How single substitutions and small sets change a nanobody against CsoR

The target is the copper-sensing transcriptional repressor CsoR, from bacteria.

Target sequence: MDDKTQMDAVHRLKSISGHINGIVRMLEEDRYCIDVIKQIQAAQTALSRVSESILDAHLRTCVTTAIQHDDQHERERVLGDVVEVFRYSNK

Starting nanobody, numbered sequentially along the chain: EVQLVESGGGVVQPGGSLRLSCVASRIPIGLHFMAWYRQTPGNQRDWLATIDVDDKTEYADSVKGRFTVSRDNAKNTVYLQMNSLRPEDTALYYCRDLLFGYWGQGTLVTVSS

Predicted starting complex, target first:
Amino acid sequence: MDDKTQMDAVHRLKSISGHINGIVRMLEEDRYCIDVIKQIQAAQTALSRVSESILDAHLRTCVTTAIQHDDQHERERVLGDVVEVFRYSNK
Amino acid sequence: EVQLVESGGGVVQPGGSLRLSCVASRIPIGLHFMAWYRQTPGNQRDWLATIDVDDKTEYADSVKGRFTVSRDNAKNTVYLQMNSLRPEDTALYYCRDLLFGYWGQGTLVTVSS
């Protein structure tokens, strides 16, 4: 994963961390529970999008390199990793 | 659909100032970290500044002291005040919602003598 993609993911995760701290403050202020739940769901969506961005960067670098080098064993390993990630996302 | 629309770009002389605006639709910017980036041809987008939900700000070293990010939650708008502009600040400037990762389409700033 290149430095710019890594730095972007770090910025996104820090934003999500700050958002979660904001949710804690909403609870401390006794805010309406549906509004709190909506913000929890926004955090879940934001985490999923960061995971997708990391996977996209991985596929563009490692999968493309494995295909270009015609290494069937490495291609099957990388494809297996992708399938495993997909299975966890769907449970 | 979420949209971020930047405006305020233009041509300015070195040492000049510009204020960029980013109007957001369908996201409440007061609940999101918002950021500004810029891009020169052939390069990746560079992070410049972030404003968090508590209005705390962070800046890249290249712009610290010259650029100020702020927002107006009533107008759902984020601003970038750019002072003491230099020719190396010439770029396409993007607003970004860091929570969901949305990008605006960009506004061009040209600093030339």

The structures and the binding effects described here are all computed, not measured, and they could be wrong.

Q: The first variant carries one substitution, L98A, in CDR3 of the nanobody. In the parent sequence, Leu98 makes a backbone hydrogen bond to the target's Arg12. What happens when the side chain shrinks to a methyl group?

A: The substitution is disfavored by the calculation, so the parent sequence stays as it is. The model no longer places Ala98 with confidence, and the bond to target Arg12 is gone from the picture. Alanine can form the same backbone bond in principle, so the loss may reflect the smaller side chain holding this part of the loop less firmly.

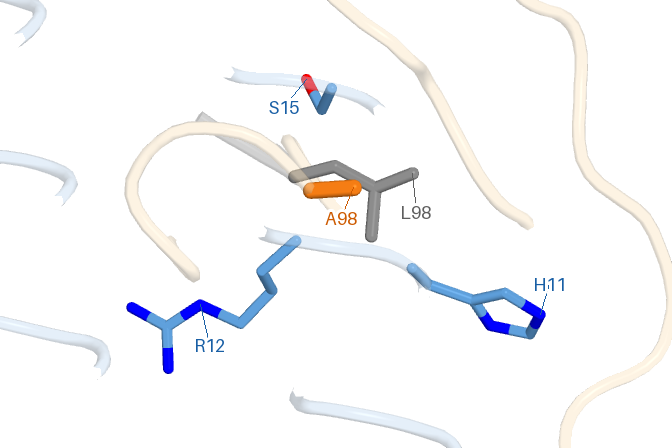
L98A, with the old side chain in gray, the new one in orange and target residues His11, Arg12 and Ser15 in blue. Here and below, any dashes link polar atoms that lie close in one sampled model; the text counts only contacts that most of the models share.

Q: The next variant changes three nanobody residues at once: F33G in CDR1, and L99F and F100Y in CDR3. Phe33 lies against Lys14, Ser15 and Gly18 of the target. Leu99 rests on target residues Ile16, His19 and Ala46. Phe100 makes a backbone hydrogen bond to target Arg12 and covers Ala42, Thr45, Ala46 and Arg49. What does the set do together?

A: It is predicted to be very helpful, a large gain, and all three substitutions enter the parent sequence. Gly33 now makes a backbone hydrogen bond to target Ser15. Phe99 keeps its predecessor's contacts and adds the target's Ala42 and Ala43. Tyr100 keeps the backbone bond to Arg12 and still packs against Thr45, Ala46 and Arg49. Elsewhere, the nanobody's Val53 now meets target Gly18, and Leu98 meets Arg12. A larger aromatic ring at 99 plausibly covers more of the greasy surface, but the three changes arrive together, so none can be given the credit.

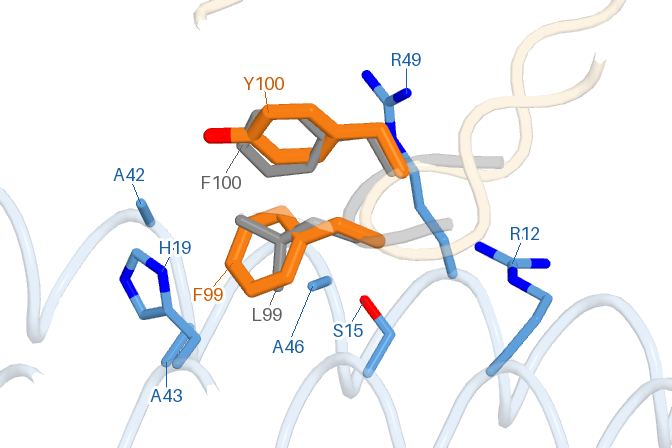
L99F and F100Y, near target residues Arg12, Ser15, His19, Ala42, Ala43, Ala46 and Arg49.

Q: Now consider Y102D, again in CDR3. The nanobody's Tyr102 hydrogen-bonds to target Arg49 and packs against it. Is an acid a better partner for that arginine?

A: The calculation sees no real difference, and the parent sequence keeps its tyrosine. Asp102 forms a salt bridge with target Arg49, as opposite charges would suggest, while the nanobody's Gln44 loses its contact with target Lys4. Perhaps the gain in charge pairing is offset by the loss of the tyrosine's broader contact.

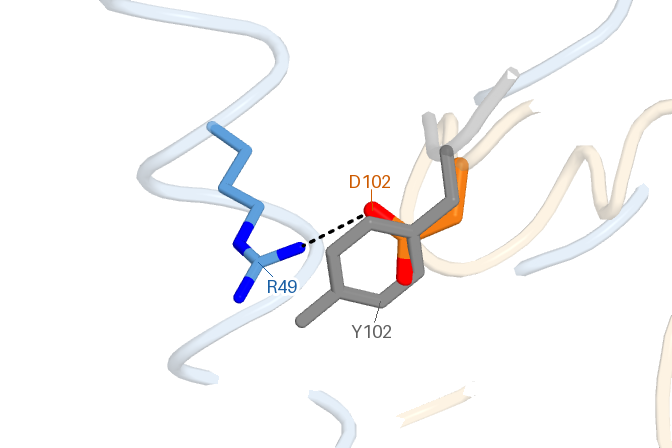
Y102D, facing target residue Arg49.

Q: In CDR2, the variant V53N replaces a greasy side chain with a polar one of similar size. Val53 of the nanobody rests on target Gly18. Does polarity help here?

A: Yes, according to the model: V53N is favored by the calculation and joins the parent sequence. Asn53 still packs against target Gly18, and its side chain now also hydrogen-bonds to that residue's backbone. Two contacts elsewhere disappear, Gln44 with target Lys4 and Tyr102's packing on target Arg49. The likely reason for the gain is that asparagine can form a hydrogen bond that valine's side chain cannot.

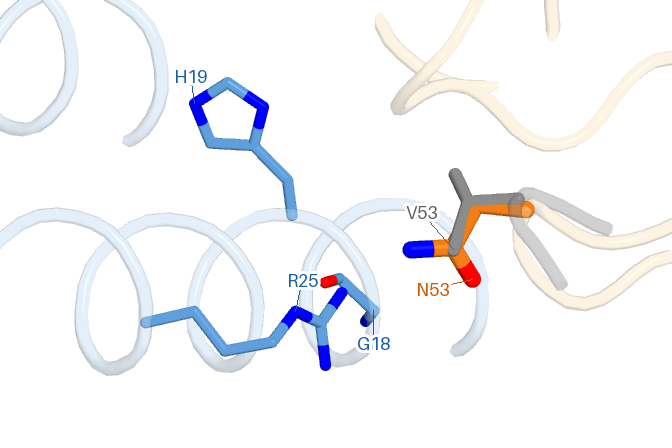
V53N, with target residues Gly18, His19 and Arg25.

Q: The next variant makes three CDR3 substitutions: L98A, Y100R and G101S. Leu98 now packs against His11 and Arg12 of the target, with a backbone hydrogen bond to Arg12. Tyr100 has backbone bonds to target Arg12 and Arg49 and lies against Thr45 and Arg49. Gly101 only grazes Arg12. How does the loop take all three?

A: Badly, by this estimate: the set is predicted to be very harmful, and none of it is kept. The model cannot place any of the three new residues with confidence. One plausible contributor is Arg100, which brings positive charge towards two target arginines. L98A was also disfavored by itself, but this set does not show how the damage divides.

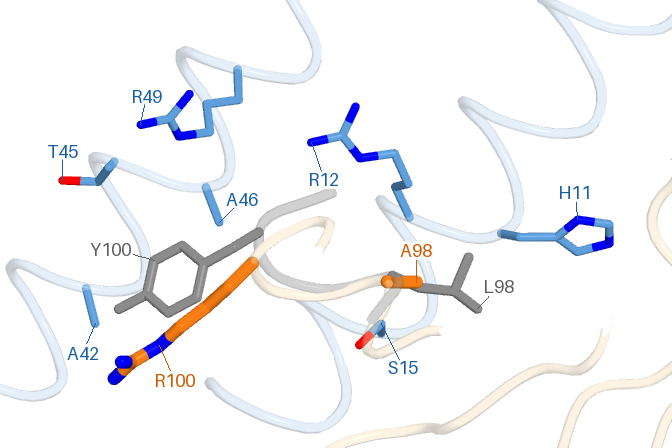
L98A and Y100R, with target residues His11, Arg12, Ser15, Ala42, Thr45, Ala46 and Arg49.

Q: K56N is a substitution in CDR2. Lys56 of the nanobody has no lasting contact with the target. Does it matter what sits there?

A: Hardly at all: the substitution is predicted to be harmless, with no clear gain, and the parent sequence is unchanged. Asn56 makes no lasting contact either. In the framework, Gln44 again meets target Lys4, and Arg45 gains a backbone bond to the same lysine. A side chain away from the target would be expected to have little direct effect.

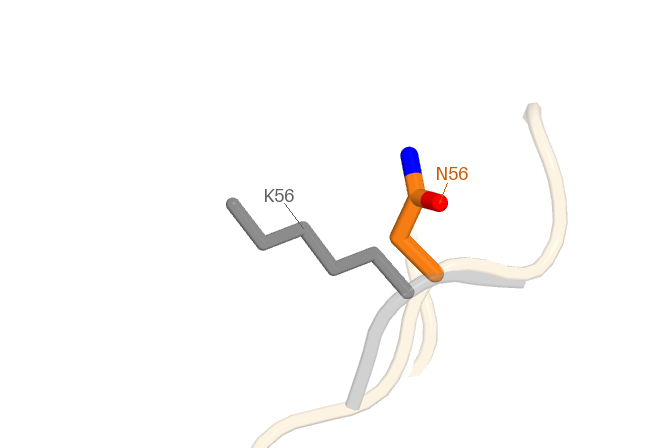
K56N, with no target residue close enough to be drawn.

Q: F99T returns to CDR3. The nanobody's Phe99 packs against target residues Ile16, His19, Ala42, Ala43 and Ala46, and its backbone bonds to Ser15. Can a small polar side chain take over?

A: Not well enough: F99T is disfavored by the calculation, and Phe99 stays. Thr99 keeps the backbone bond to target Ser15 and adds a second hydrogen bond to it, but the packing is lost. The nanobody's Leu31 gains contacts with Gly22 and Gln39 of the target, and Gln44 with Lys4. The likely reason is that threonine is too small and too polar to cover the surface that the phenyl ring covers.

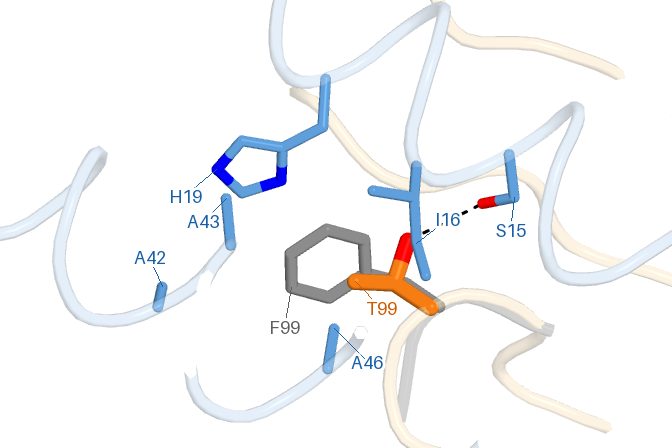
F99T, with target residues Ser15, Ile16, His19, Ala42, Ala43 and Ala46.

Q: In CDR1, the variant G30I puts a bulky, greasy side chain where there was none. Gly30 of the nanobody has no lasting contact with the target. What should one expect?

A: G30I is predicted to be helpful, and it becomes part of the parent sequence. Yet Ile30 makes no lasting contact with the target either, so the contacts do not explain the gain. An effect on the shape or stiffness of the nanobody's own loop is possible, but nothing here shows it.

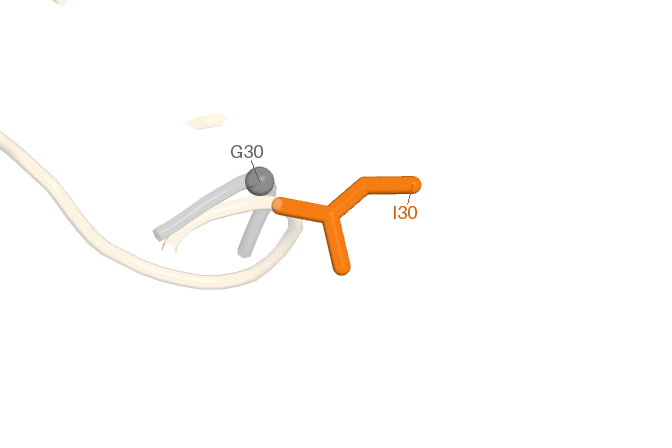
G30I, with no target residue close enough to be drawn.

Q: R96G removes a whole charged side chain from CDR3. The nanobody's Arg96 forms a salt bridge with target Asp8, though it also sits close to target Arg12, which has the same charge. Which influence counts for more?

A: The substitution is disfavored by the calculation, so Arg96 remains. Gly96 has no lasting contact with the target. Hydrogen bonds from Tyr37 to target Asp8 and from Tyr102 to target Arg49 also vanish, while Tyr100 gains a contact with Ala46. The result suggests that the attraction to Asp8 outweighs the repulsion from Arg12.

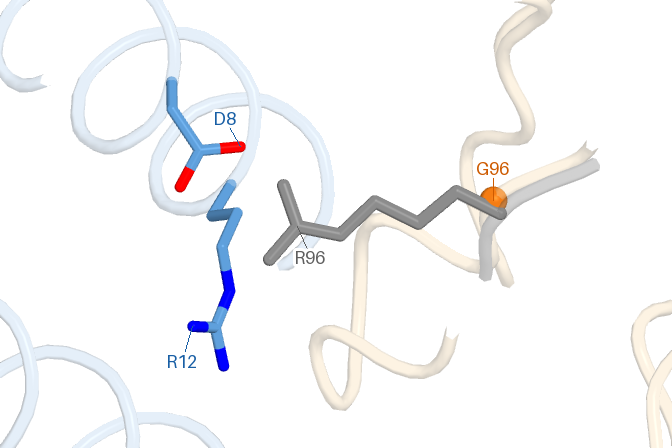
R96G, with target residues Asp8 and Arg12.

Q: L31D places a negative charge in CDR1. Leu31 of the nanobody packs against target His19. Does an acid suit that spot?

A: It is predicted to be harmful, and the leucine is retained. Asp31 makes only slight contact with Ser15 and His19 of the target, and the nanobody's Asp54 loses its salt bridge with target Arg25. Probably the smaller, charged side chain cannot replace leucine's greasy contact.

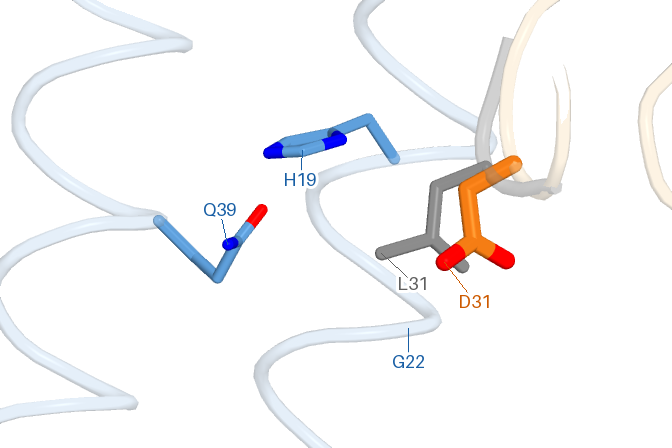
L31D, with target residues His19, Gly22 and Gln39.

Q: F99S tests the same CDR3 position with a still smaller polar residue. As before, Phe99 lies against Ile16, His19, Ala42, Ala43 and Ala46 of the target, with a backbone bond to Ser15. What does serine do?

A: F99S is strongly disfavored by the calculation, and the parent sequence stands. Ser99 keeps none of the packing, and its backbone bond goes to target Arg12 instead of Ser15. Leu31, Leu98 and Tyr100 pick up contacts with Gly22, Ser15 and Ala46 of the target respectively, while Asn53 loses its packing on Gly18. As with threonine, the likely cause is the loss of a large greasy surface.

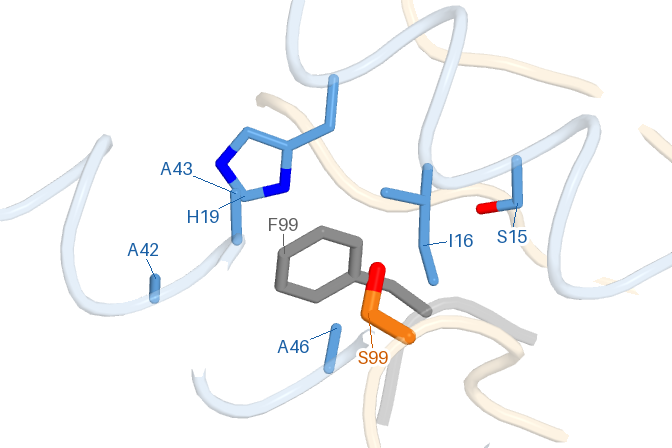
F99S, with target residues Ser15, Ile16, His19, Ala42, Ala43 and Ala46.

Q: E58Y swaps an acid for a large aromatic ring in CDR2. Glu58 of the nanobody makes only marginal contact with target His11. Could a tyrosine reach further?

A: The model says no: E58Y is predicted to be very harmful and is not adopted. Tyr58 has no lasting contact with the target. Tyr37 loses its hydrogen bond to target Asp8, and Trp47 its packing on Met7, though Tyr100 gains Ala46. The bulkier ring may disturb its neighbors, but these contacts do not fully account for so large a drop.

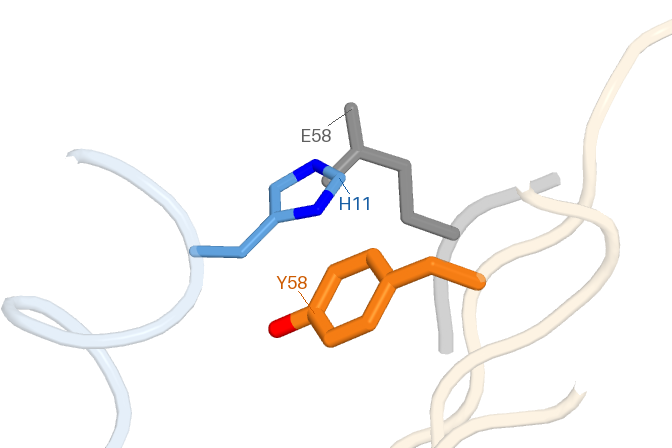
E58Y, with target residue His11.

Q: H32Q is a substitution in CDR1. His32 of the nanobody lightly touches Ser15 and His19 of the target. Is glutamine, also polar, a fair exchange?

A: No, it is disfavored by a wide margin in the calculation, and His32 stays. Surprisingly, Gln32 gains a hydrogen bond to target His19, and Tyr100 a contact with Ala46. Against that, Asp54 loses its salt bridge with target Arg25, and Phe99 its backbone bond to Ser15. Those losses may contribute, but the size of the effect is not clearly explained.

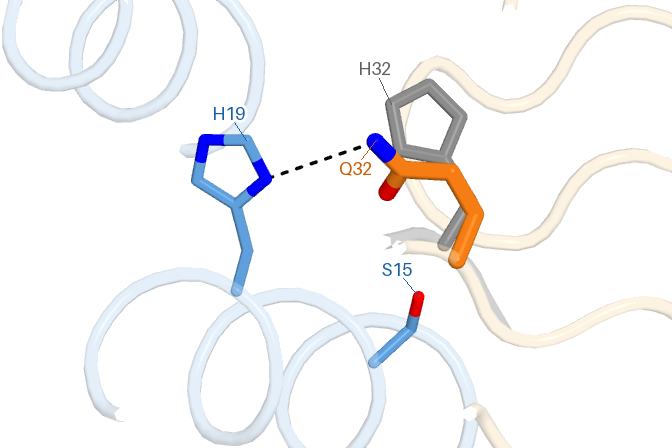
H32Q, with target residues Ser15 and His19.

Q: Y100I replaces an aromatic ring in CDR3 with a branched greasy chain. Tyr100 has backbone bonds to Arg12 and Arg49 of the target and packs against Thr45 and Arg49. Is greasiness enough?

A: Y100I is predicted to be harmful, and the tyrosine is kept. Ile100 holds only the backbone bond to target Arg49; the bond to Arg12 and the packing are gone. The nanobody's Tyr102 also loses its hydrogen bond to Arg49. Isoleucine lacks the broad, flat ring, which probably matters beside Thr45 and Arg49.

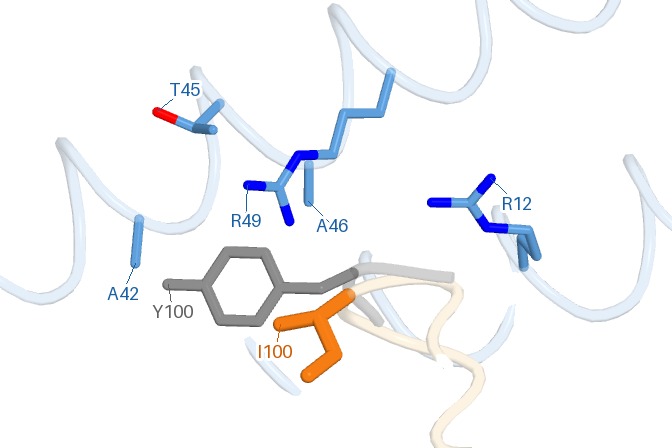
Y100I, with target residues Arg12, Ala42, Thr45, Ala46 and Arg49.

Q: The following variant combines T50A in CDR2 with Y100W and Y102W in CDR3. Thr50 of the nanobody just reaches target His11. Tyr100 has the contacts described above, and Tyr102 hydrogen-bonds to target Arg49. Do bigger rings do better?

A: The combination is disfavored by the calculation, and the parent sequence is left alone. Trp100 keeps both backbone bonds and the packing, and adds target Ala42. Trp102, however, has only a slight contact with Arg49, and Ala50 has no lasting one. The lost hydrogen bond at 102 may contribute, but the three effects cannot be separated.

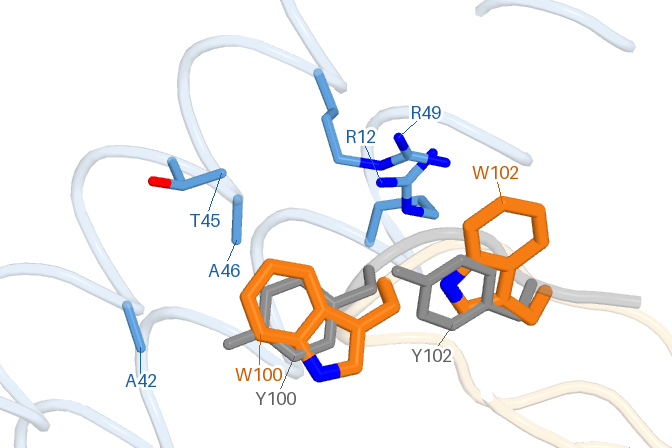
Y100W and Y102W, with target residues Arg12, Ala42, Thr45, Ala46 and Arg49.

Q: R96T offers CDR3 a polar side chain without charge. Arg96 of the nanobody still pairs with target Asp8 and sits near target Arg12. Is polarity sufficient?

A: Far from it: R96T is predicted to be very harmful, and Arg96 stays. Thr96 makes no lasting contact with the target. Tyr37 now packs against Asp8 and Tyr100 against Ala46, but Tyr102 loses its hydrogen bond to target Arg49. The likely reason is that an uncharged threonine cannot form the salt bridge with Asp8.

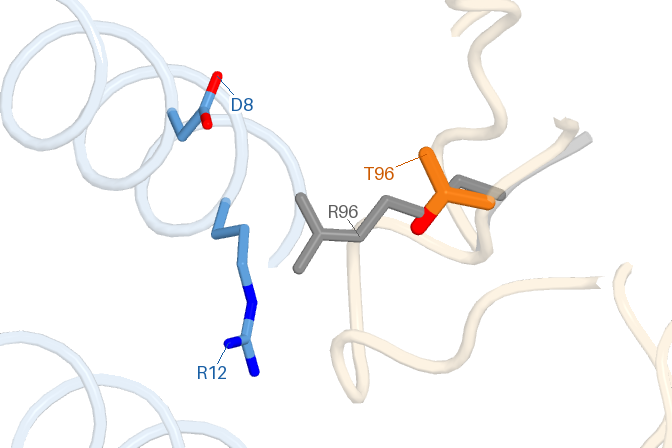
R96T, with target residues Asp8 and Arg12.

Q: Another triple variant joins G33L in CDR1 to L98R and F99Y in CDR3. Gly33 has its backbone bond to target Ser15. Leu98 packs against His11 and Arg12 of the target and has a backbone bond to Arg12. Phe99 fills the area around Ile16, His19, Ala42, Ala43 and Ala46, with a backbone bond to Ser15. How do these changes fare?

A: The set is strongly disfavored by the calculation, and nothing is carried forward. None of the three new residues is placed with confidence. Arg98 would bring positive charge near target Arg12, which is one possible reason, but the separate effects of Leu33 and Tyr99 remain unknown.

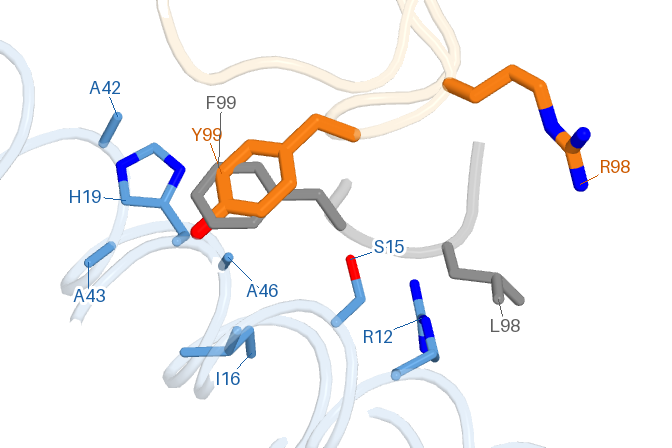
L98R and F99Y, with target residues Arg12, Ser15, Ile16, His19, Ala42, Ala43 and Ala46.

Q: Y102D comes up again, now in a parent sequence that also carries Asn53 and Ile30. The nanobody's Tyr102 hydrogen-bonds to target Arg49. Does the new background change the answer?

A: It does not: the substitution is again predicted to be harmless, about level with the parent sequence, and it is not taken up. Asp102 forms its salt bridge with target Arg49, but Tyr37 loses its bond to Asp8 and Leu98 its packing on Arg12. Tyrosine and aspartate can both engage the arginine, which may be why they come out so close.

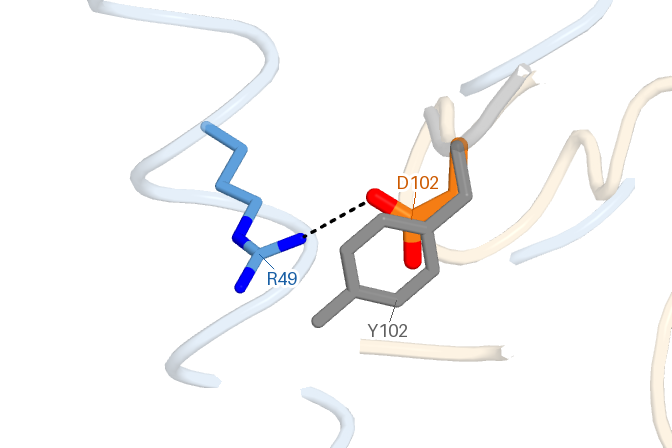
Y102D, with target residue Arg49.

The overall best is the parent sequence as it now stands, with G30I, F33G, V53N, L99F and F100Y. It is predicted to bind far better than the starting nanobody, though the modelled interface is only moderately confident.

Final nanobody: EVQLVESGGGVVQPGGSLRLSCVASRIPIILHGMAWYRQTPGNQRDWLATIDNDDKTEYADSVKGRFTVSRDNAKNTVYLQMNSLRPEDTALYYCRDLFYGYWGQGTLVTVSS

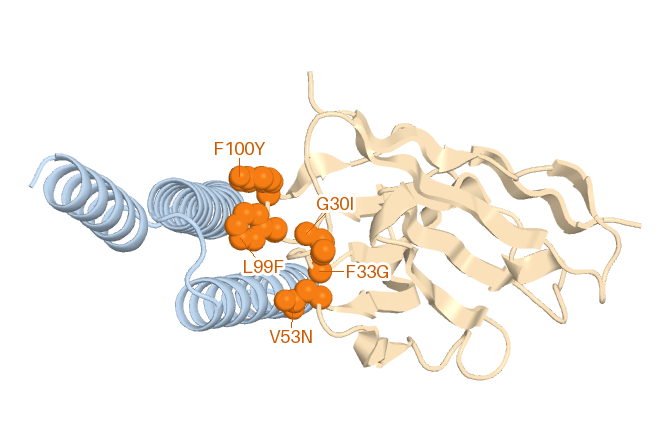
The whole final complex, with the target in pale blue, the nanobody in pale orange and the side chains that differ from the start as orange spheres.

What, then, does this target want from a binder? The predictions favor a large aromatic side chain at 99, set against Ile16, His19 and the alanines of the target's helices. Phenylalanine is the best supported; threonine and serine both fall short, and tyrosine was tried only alongside other changes. At 96 they favor a positive charge to pair with target Asp8, since glycine and threonine both lose ground. At 98 they favor leucine: alanine does worse alone, and arginine appears only in a failing set.

At 100, tyrosine is favored over isoleucine, while arginine and tryptophan were judged only in company. At 102, tyrosine and aspartate serve about equally well opposite target Arg49. At 53, asparagine is favored for its hydrogen bond to the backbone of Gly18, and at 31 leucine is preferred to aspartate beside His19. Glycine at 33 belongs to a very helpful set, but its own share is unknown.

The predictions also advise against disturbing His32 and Glu58, even though their contacts are slight. Position 56 tolerates change, and isoleucine at 30 helps for reasons the contacts do not reveal. Above all, they warn against giving up greasy cover over the alanines or the charge that meets Asp8, and they suggest caution about adding positive charge near target Arg12 and Arg49.